Biochemist: What surface does the binder cover on this target, a LAGLIDADG homing endonuclease from Bacillales?

Structural biologist: It covers a helix bearing aromatic side chains, the exposed edge of a neighboring strand, and nearby loops. All structures and binding outcomes here come from computation, not experiment.

Biochemist: The target sequence, possibly one domain of the protein, is: MIENEEQTDIFNLAIKKLCKLNNISPRKPRFELIDNLVVINIKNHLKDGVDSDCFFLLNLVYQIIGPLGIKFRQQLMLFPNSRRVASIAVSFKKKDYDTLNRNLREGNIPI

The starting minibinder, 70 residues long, is: EKLIKADLTIVEELEKNGTLFWKIRVQEIETGEVFYMYVIMDFDNGKLVGAAIYEDLSEEEIEAIDIENQ

The two are predicted to dock like this:
Amino acid sequence: MIENEEQTDIFNLAIKKLCKLNNISPRKPRFELIDNLVVINIKNHLKDGVDSDCFFLLNLVYQIIGPLGIKFRQQLMLFPNSRRVASIAVSFKKKDYDTLNRNLREGNIPI
Amino acid sequence: EKLIKADLTIVEELEKNGTLFWKIRVQEIETGEVFYMYVIMDFDNGKLVGAAIYEDLSEEEIEAIDIENQ
Repeated sequence: MIENEEQTDIFNLAIKKLCKLNNISPRKPRFELIDNLVVINIKNHLKDGVDSDCFFLLNLVYQIIGPLGIKFRQQLMLFPNSRRVASIAVSFKKKDYDTLNRNLREGNIPI
Repeated sequence: EKLIKADLTIVEELEKNGTLFWKIRVQEIETGEVFYMYVIMDFDNGKLVGAAIYEDLSEEEIEAIDIENQ
């Protein structure tokens, strides 16, 4: 039997599991592949404040990736004229995201 | 609505007694303008139990945040 590479998105599953453990909807982090970037978009649903779950989810991402030195970019989408946060986006180059998932699959990162 | 894209960098992180503090540098991509956000997250047994988010704090206001260390 020829060896097949099955690429389960372990990081996606880990983040969603942590959401459930912390009473956050597993749908709040939205994962998209745009060109060669994997983007995790986390919308702020409060009009007059910042949903603390946005920054908590960012902290969960850091807890998983921090020990690995995987490069990623963090961005905010702000409402005009107010500097209020509309969403947080975390993005990886696809190859870096694949490396992250390989490390998680091999059990090198405590979740 | 036209949203403004900005880069987020955590430039300071402190953790003490289950409280996590972040100083976040926000730089708007089109203008290059910079401002700071300050995030406090309180954890109990690994779960978030409280949070506070501030923008454009003065040094006096930042020092006042530390008064919760007891």

How do they fit together?

Structural biologist: The binder's first strand pairs with the target's strand, its Ile4, Ala6 and Leu8 making backbone hydrogen bonds to target Leu78, Leu76 and Gln74. Its other strands lay side chains against target Phe55, Phe56 and Tyr62 on the helix. Each step is compared with the baseline, the best design so far.

Biochemist: The first step combines p.Lys5Pro, p.Met41Phe, p.Leu48Tyr and p.Ile53Val. Lys5, in the first strand, touches target Gln75 and Met77. Met41 in the third and Leu48 in the fourth meet target Phe56, while Ile53 meets target Val50 and Phe55. What happens?

Structural biologist: Predicted affinity rises, and this becomes the baseline. Phe41 reaches both target Phe55 and Phe56. Tyr48 keeps target Phe56 and adds hydrogen bonds to Ser52 and Asp53. Pro5 retains target Met77, and Val53 rests against target Ser52 and Phe55. The added aromatic packing and polar bonds plausibly help, though this step isolates neither.

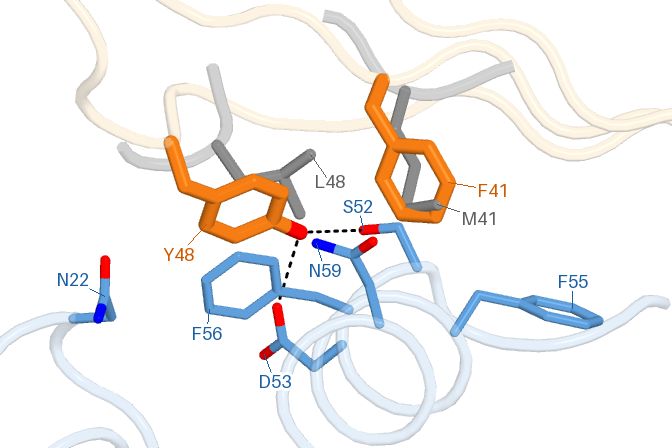
The changes p.Leu48Tyr and p.Met41Phe near target Ser52, Asp53, Phe55 and Phe56, with old side chains gray, new ones orange and target residues blue. Throughout, dashed lines are the polar contacts of just the one model drawn; only those that persist from model to model count as bonds in the text.

Biochemist: Next come p.Asp7Asn, p.Leu20Phe, p.Ile29Arg and p.Phe41Tyr. Asp7 forms a salt bridge with target Arg73, Leu20 grazes target Asn59, loop residue Ile29 grazes target Arg73 and Gln75, and Phe41 spans the helix's phenylalanines.

Structural biologist: The calculation strongly disfavors the set. Asn7 hydrogen-bonds to target Gln75 but has no salt bridge, and Arg29 brings positive charge near target Arg73. Neither Phe20 nor Tyr41 holds a lasting contact. Repulsion and lost packing may both contribute.

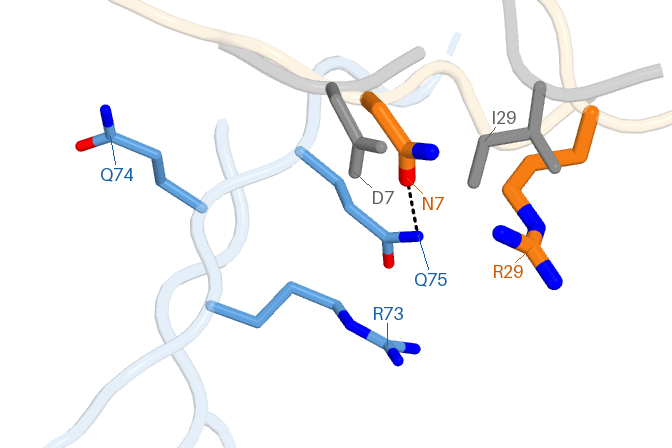
The changes p.Asp7Asn and p.Ile29Arg beside target Arg73, Gln74 and Gln75.

Biochemist: What about p.Ala51Gly alone? That fourth-strand alanine only brushes target Ser52.

Structural biologist: It is expected to help, and joins the baseline. Gly51 makes a backbone hydrogen bond to target Ser52, and binder Tyr48 engages target Asp53 more fully, including its backbone. Removing the methyl group probably lets this strand settle closer.

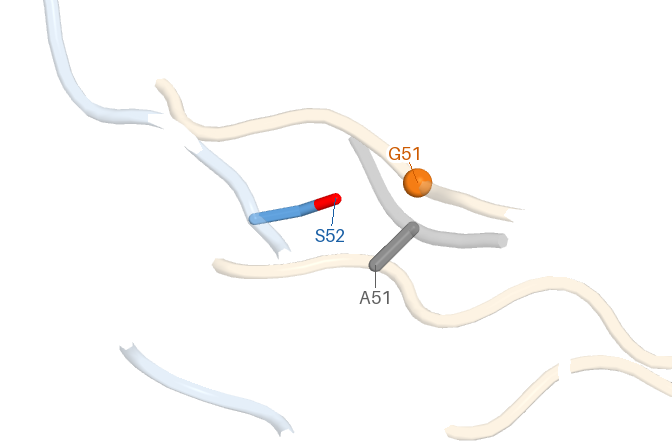
The change p.Ala51Gly beside target Ser52.

Biochemist: Now take p.Leu3Val, p.Ala6Arg, p.Leu8Val and p.Thr9Ser. Leu3 touches target Met77, Phe79 and Ala86, and Ala6 pairs with target Leu76. Leu8 lies against target Leu58 and Gln74 through Leu76, while Thr9 skims target Gln74.

Structural biologist: That design ranks far lower. Strand pairing survives, and Val3 and Arg6 touch target Leu78, but Val3 loses target Ala86, Val8 misses target Leu58, and Ser9 has no stable partner. The valines may be too short for these spaces.

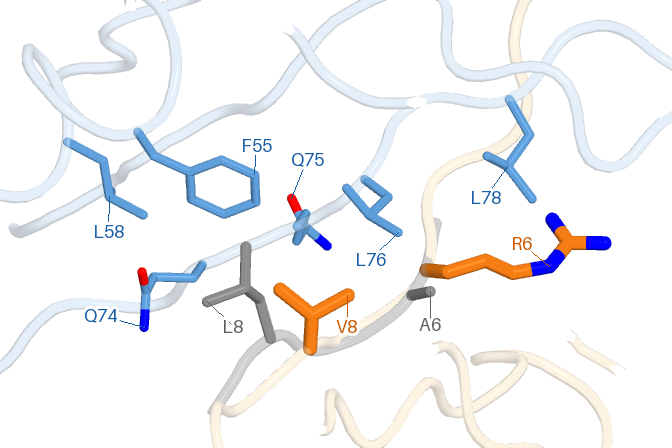
The changes p.Leu8Val and p.Ala6Arg with target Leu58, Gln74, Leu76 and Leu78.

Biochemist: And p.Ala52Asp, where the binder's fourth strand lightly touches target Ser52?

Structural biologist: Predicted affinity is about level, so the baseline stays. The aspartate makes the same glancing contact, suggesting that its charge finds little to interact with.

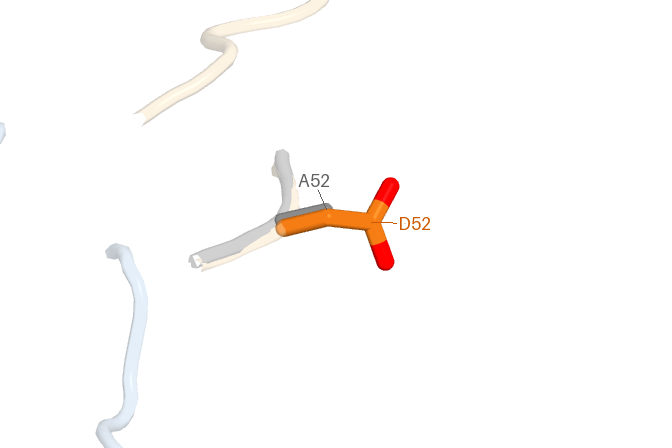
The change p.Ala52Asp, with no target residue close enough to draw.

Biochemist: In the second strand, Val26 rests on target Leu76. What does p.Val26Ala do?

Structural biologist: The ranking hardly moves, and the change is not kept. Ala26 scarcely reaches target Leu76, but binder Phe35 now touches that leucine, perhaps compensating.

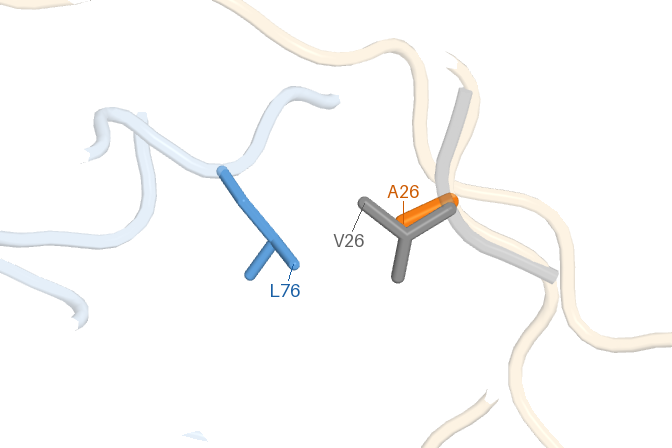
The change p.Val26Ala beside target Leu76.

Biochemist: Consider p.Asp7Pro, p.Ile10Val, p.Ile24Leu and p.Phe41Asp. Asp7 pairs with target Arg73, Ile10 touches target Tyr62, binder Ile24 touches target Phe55, and Phe41 covers target Phe55 and Phe56.

Structural biologist: By the model, this design is less likely to bind. Pro7 loses the salt bridge and Val10 loses target Tyr62. Leu24 retains target Phe55, but Asp41 keeps only target Phe56. A carboxylate against aromatic rings is probably costly, as the missing charge pair may be.

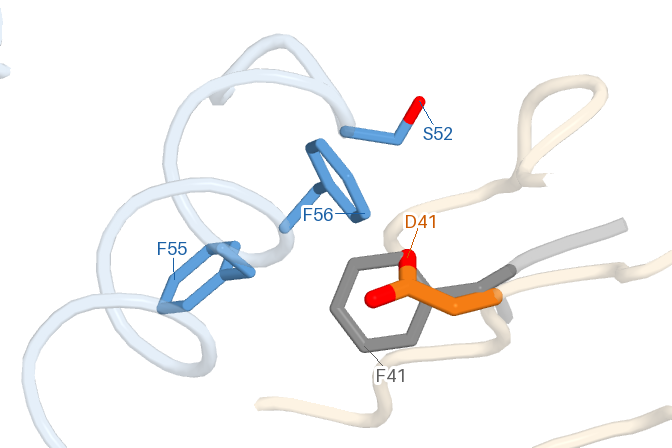
The change p.Phe41Asp with target Ser52, Phe55 and Phe56.

Biochemist: What of the reversal p.Tyr48Leu? The tyrosine lies against target Asn22, Asp53 and Phe56, and hydrogen-bonds to Ser52 and Asp53.

Structural biologist: Predicted affinity falls. Leucine still touches target Asn22 and Phe56, with a backbone hydrogen bond to Asn22, but the tyrosine's bonds vanish, as does the one from binder Gly51 to target Ser52. This isolated change suggests that tyrosine suits the boundary between aromatic and polar surface.

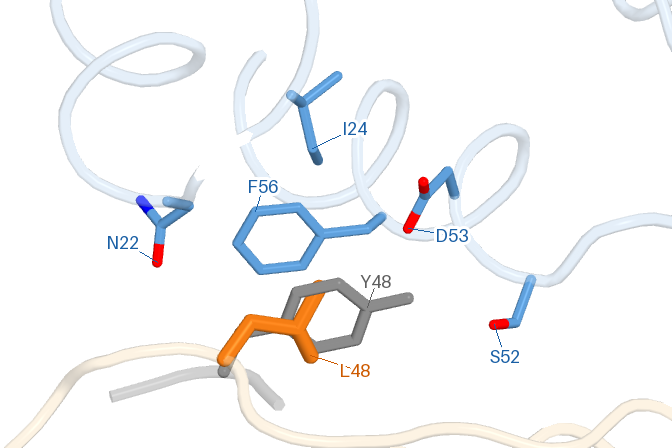
The change p.Tyr48Leu with target Asn22, Ser52, Asp53 and Phe56.

Biochemist: Another step brings p.Ala6His, p.Leu8Trp, p.Ile29Gln and p.Phe35Asp. Ala6 and Leu8 pair with the target strand, Ile29 skims it, and third-strand Phe35 lies on target Leu78 and Arg83.

Structural biologist: Together they are expected to hurt greatly. The binder shifts, and Trp8 loses the backbone hydrogen bonds to target Gln74. His6 touches target Leu78, Gln29 bonds to target Gln75, and Asp35 trades its packing for a salt bridge with target Arg83. Bulkier side chains may be prying the paired strands apart.

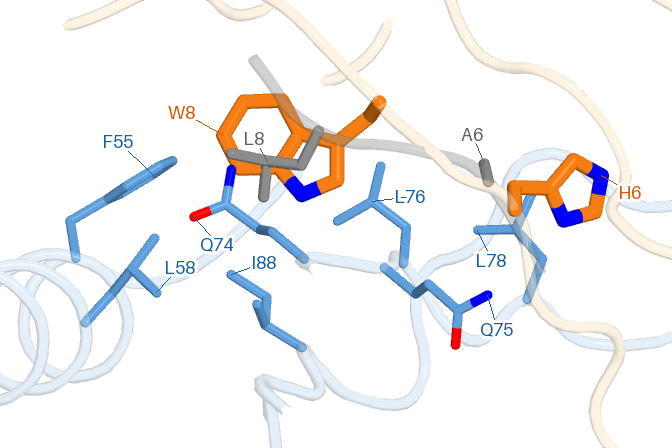
The changes p.Leu8Trp and p.Ala6His with target Leu58, Gln74, Leu76 and Leu78.

Biochemist: How about p.Ala6Ser, p.Asp7Gln, p.Val39Tyr and p.Glu55Leu? Ala6 bonds to target Leu76, Asp7 bridges to target Arg73, third-strand Val39 touches target Phe55, and Glu55 grazes target Val50 and Arg83.

Structural biologist: Predicted affinity falls sharply. Ser6 keeps the pairing, but Gln7 loses the salt bridge and Leu55 has no lasting contact. Tyr39 bonds to the backbone of target Ser52, while binder Gly51 loses its bond to that serine and Tyr48 loosens from target Asp53. The new ring may crowd this polar patch.

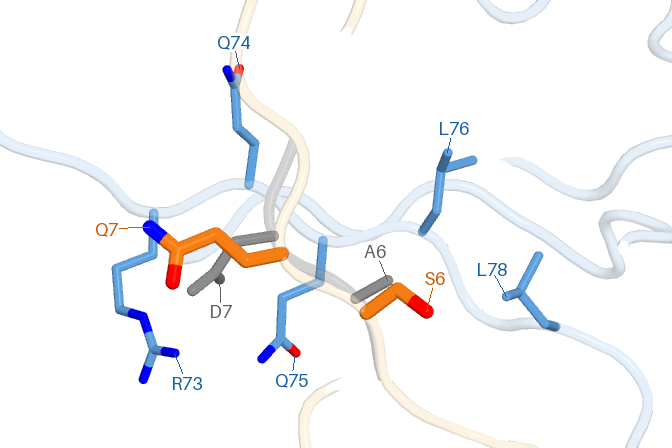
The changes p.Ala6Ser and p.Asp7Gln with target Arg73, Gln74 and Leu76.

Biochemist: Then come p.Val26Ala, p.Phe35Asp, p.Tyr48Phe and p.Gly50Asn. On the target, Val26 meets Leu76, Phe35 meets Leu78 and Arg83, Tyr48 bonds to Ser52 and Asp53, and Gly50 brushes Ser52.

Structural biologist: The combination ranks much lower. Phe48, lacking the hydroxyl, keeps only target Phe56. Asp35 and Asn50 find no stable partners, and Ala26 hardly reaches target Leu76. Since p.Val26Ala alone is neutral, the other changes are likelier causes.

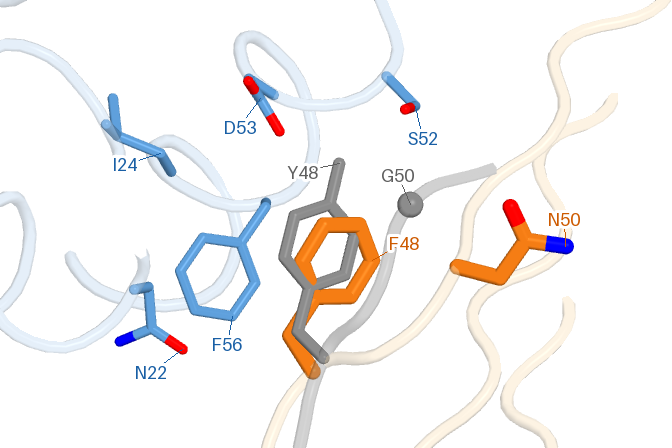
The changes p.Tyr48Phe and p.Gly50Asn with target Asn22, Ser52, Asp53 and Phe56.

Biochemist: What follows from p.Ile4Gln, p.Ile10Leu, p.Val39Pro and p.Phe41Tyr? Ile4 lies against target Leu78 and Pro80, Ile10 against target Tyr62, and Val39 and Phe41 against the helix's phenylalanine patch.

Structural biologist: They are heavily disfavored by the calculation. Gln4 keeps its backbone bond but loses the packing, and Leu10 and Tyr41 disengage. Pro39 still touches target Phe55, though proline lacks an amide hydrogen and could disturb the binder's sheet. The cost is probably shared.

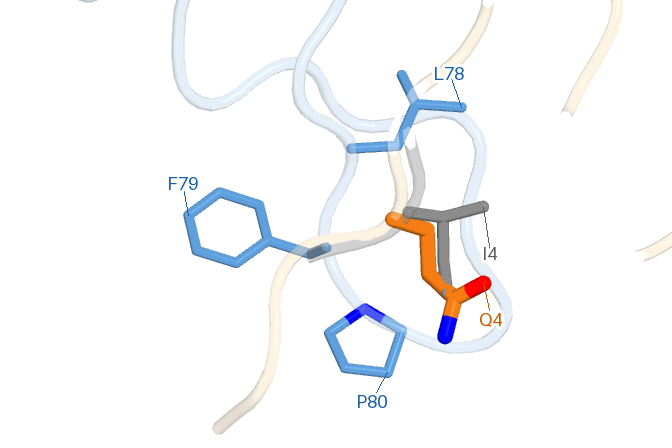
The change p.Ile4Gln with target Leu78, Phe79 and Pro80.

Biochemist: At the binder's amino terminus, Glu1 touches target Pro80. What about p.Glu1His?

Structural biologist: It ranks about the same, and the baseline keeps glutamate. Histidine touches the same proline, so this contact apparently needs no negative charge.

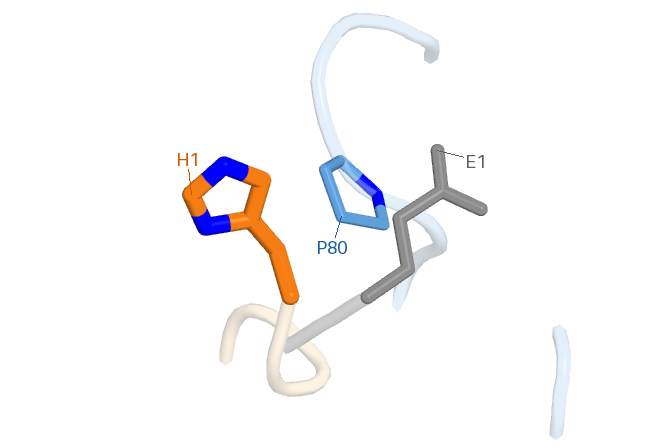
The change p.Glu1His beside target Pro80.

Biochemist: Take p.Leu8Met, p.Thr19Ile, p.Ile29Val and p.Lys47Leu. Leu8 spans target Leu58 and the paired strand, Ile29 skims target Arg73 and Gln75, and Thr19 and Lys47 have no regular target partners.

Structural biologist: The model makes binding much less likely. Met8 keeps the backbone bonds but misses target Leu58, and the other new residues add no contacts. Binder Ile10 and Trp22 lose target Tyr62, and Phe41 loses target Phe56. Methionine may seat the sheet less well, though the other changes could act through the fold.

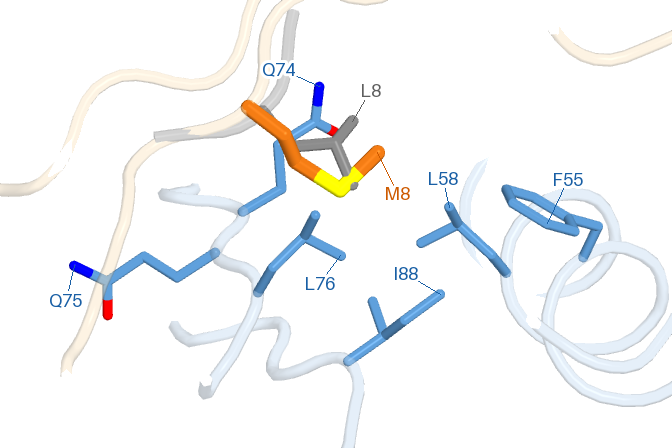
The change p.Leu8Met with target Leu58, Gln74, Gln75 and Leu76.

Biochemist: And p.Ile10Val by itself, where the first strand meets target Tyr62?

Structural biologist: Predicted affinity is essentially unchanged, and the baseline stands. Val10 only grazes target Tyr62 and Gln74, so close packing here seems dispensable. That points toward the other changes in the earlier step containing this valine.

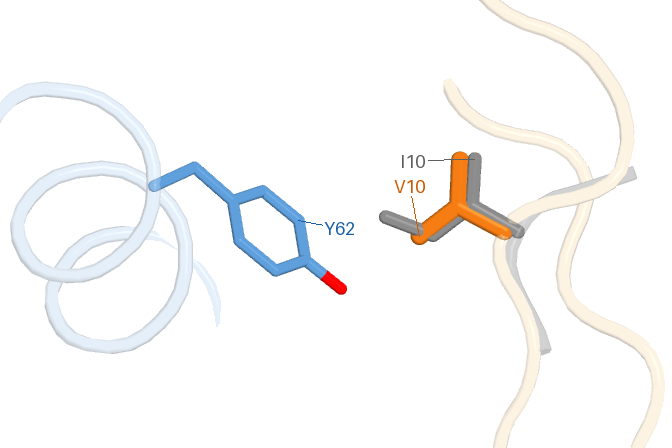
The change p.Ile10Val beside target Tyr62.

Biochemist: Third-strand Phe43 rests against target Phe56. How does p.Phe43Val fare?

Structural biologist: It ranks far lower. Val43 has no persistent target contact, and target Arg83 swaps its salt bridge with binder Asp56 for bridges with Glu28 and Glu33. The likeliest cause is that valine is too short to replace the ring against target Phe56.

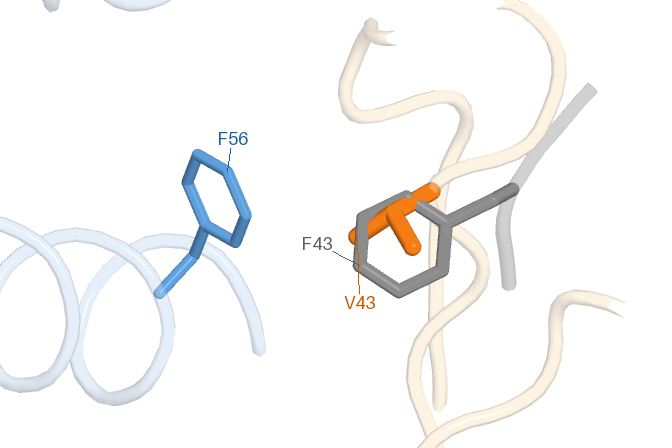
The change p.Phe43Val beside target Phe56.

Biochemist: What about p.Leu8Phe, p.Val26Ile, p.Phe43Arg and p.Glu55Phe? Leu8 touches target Leu58 and the strand, Val26 target Leu76, and Phe43 target Phe56, while Glu55 skims target Val50 and Arg83.

Structural biologist: This set is expected to hurt considerably. Arg43 loses target Phe56. Phe8 keeps the old contacts and adds target Ile88, yet binder Ile10 and Trp22 come away from target Tyr62. Ile26 retains target Leu76, and the binder's new Phe55 merely brushes target Arg83. Losing the ring at 43 could explain much, given the valine result, and bulk at 8 may add to it.

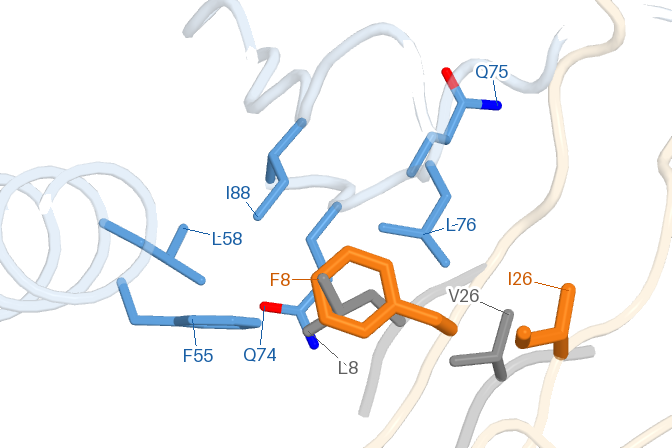
The changes p.Leu8Phe and p.Val26Ile with target Leu58, Leu76 and Ile88.

Biochemist: Which design comes out best overall?

Structural biologist: The one carrying p.Lys5Pro, p.Met41Phe, p.Leu48Tyr, p.Ala51Gly and p.Ile53Val. It ranks far higher than the start, and its interface is predicted with confidence.

Its sequence is: EKLIPADLTIVEELEKNGTLFWKIRVQEIETGEVFYMYVIFDFDNGKYVGGAVYEDLSEEEIEAIDIENQ

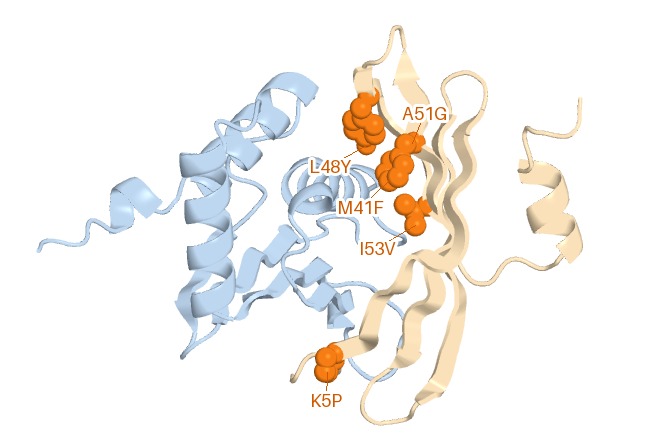
The whole final complex, with the target pale blue, the binder pale orange and side chains that differ from the start as orange spheres.

Biochemist: So what does this target want from a binder?

Structural biologist: The predictions favor a strand paired to the target's edge through binder positions 4, 6 and 8, and a hydrophobic sheet over target Phe55 and Phe56. Single changes give the firmest support to an aromatic ring at 43, a tyrosine at 48 that both packs and bonds to target Ser52 and Asp53, and a glycine at 51 whose backbone can approach that serine.

Grouped changes suggest, less certainly, keeping hydrophobic Ile4, small Ala6, medium-sized Leu8, phenylalanines at 35 and 41, and acidic Asp7 opposite target Arg73. Binder positions 1, 10, 26 and 52 tolerate the single changes tried. The predictions argue against shortening 43 or replacing Tyr48 with leucine and, more tentatively, against reshaping Leu8, adding polar groups at 35 or 41, or placing positive charge beside target Arg73.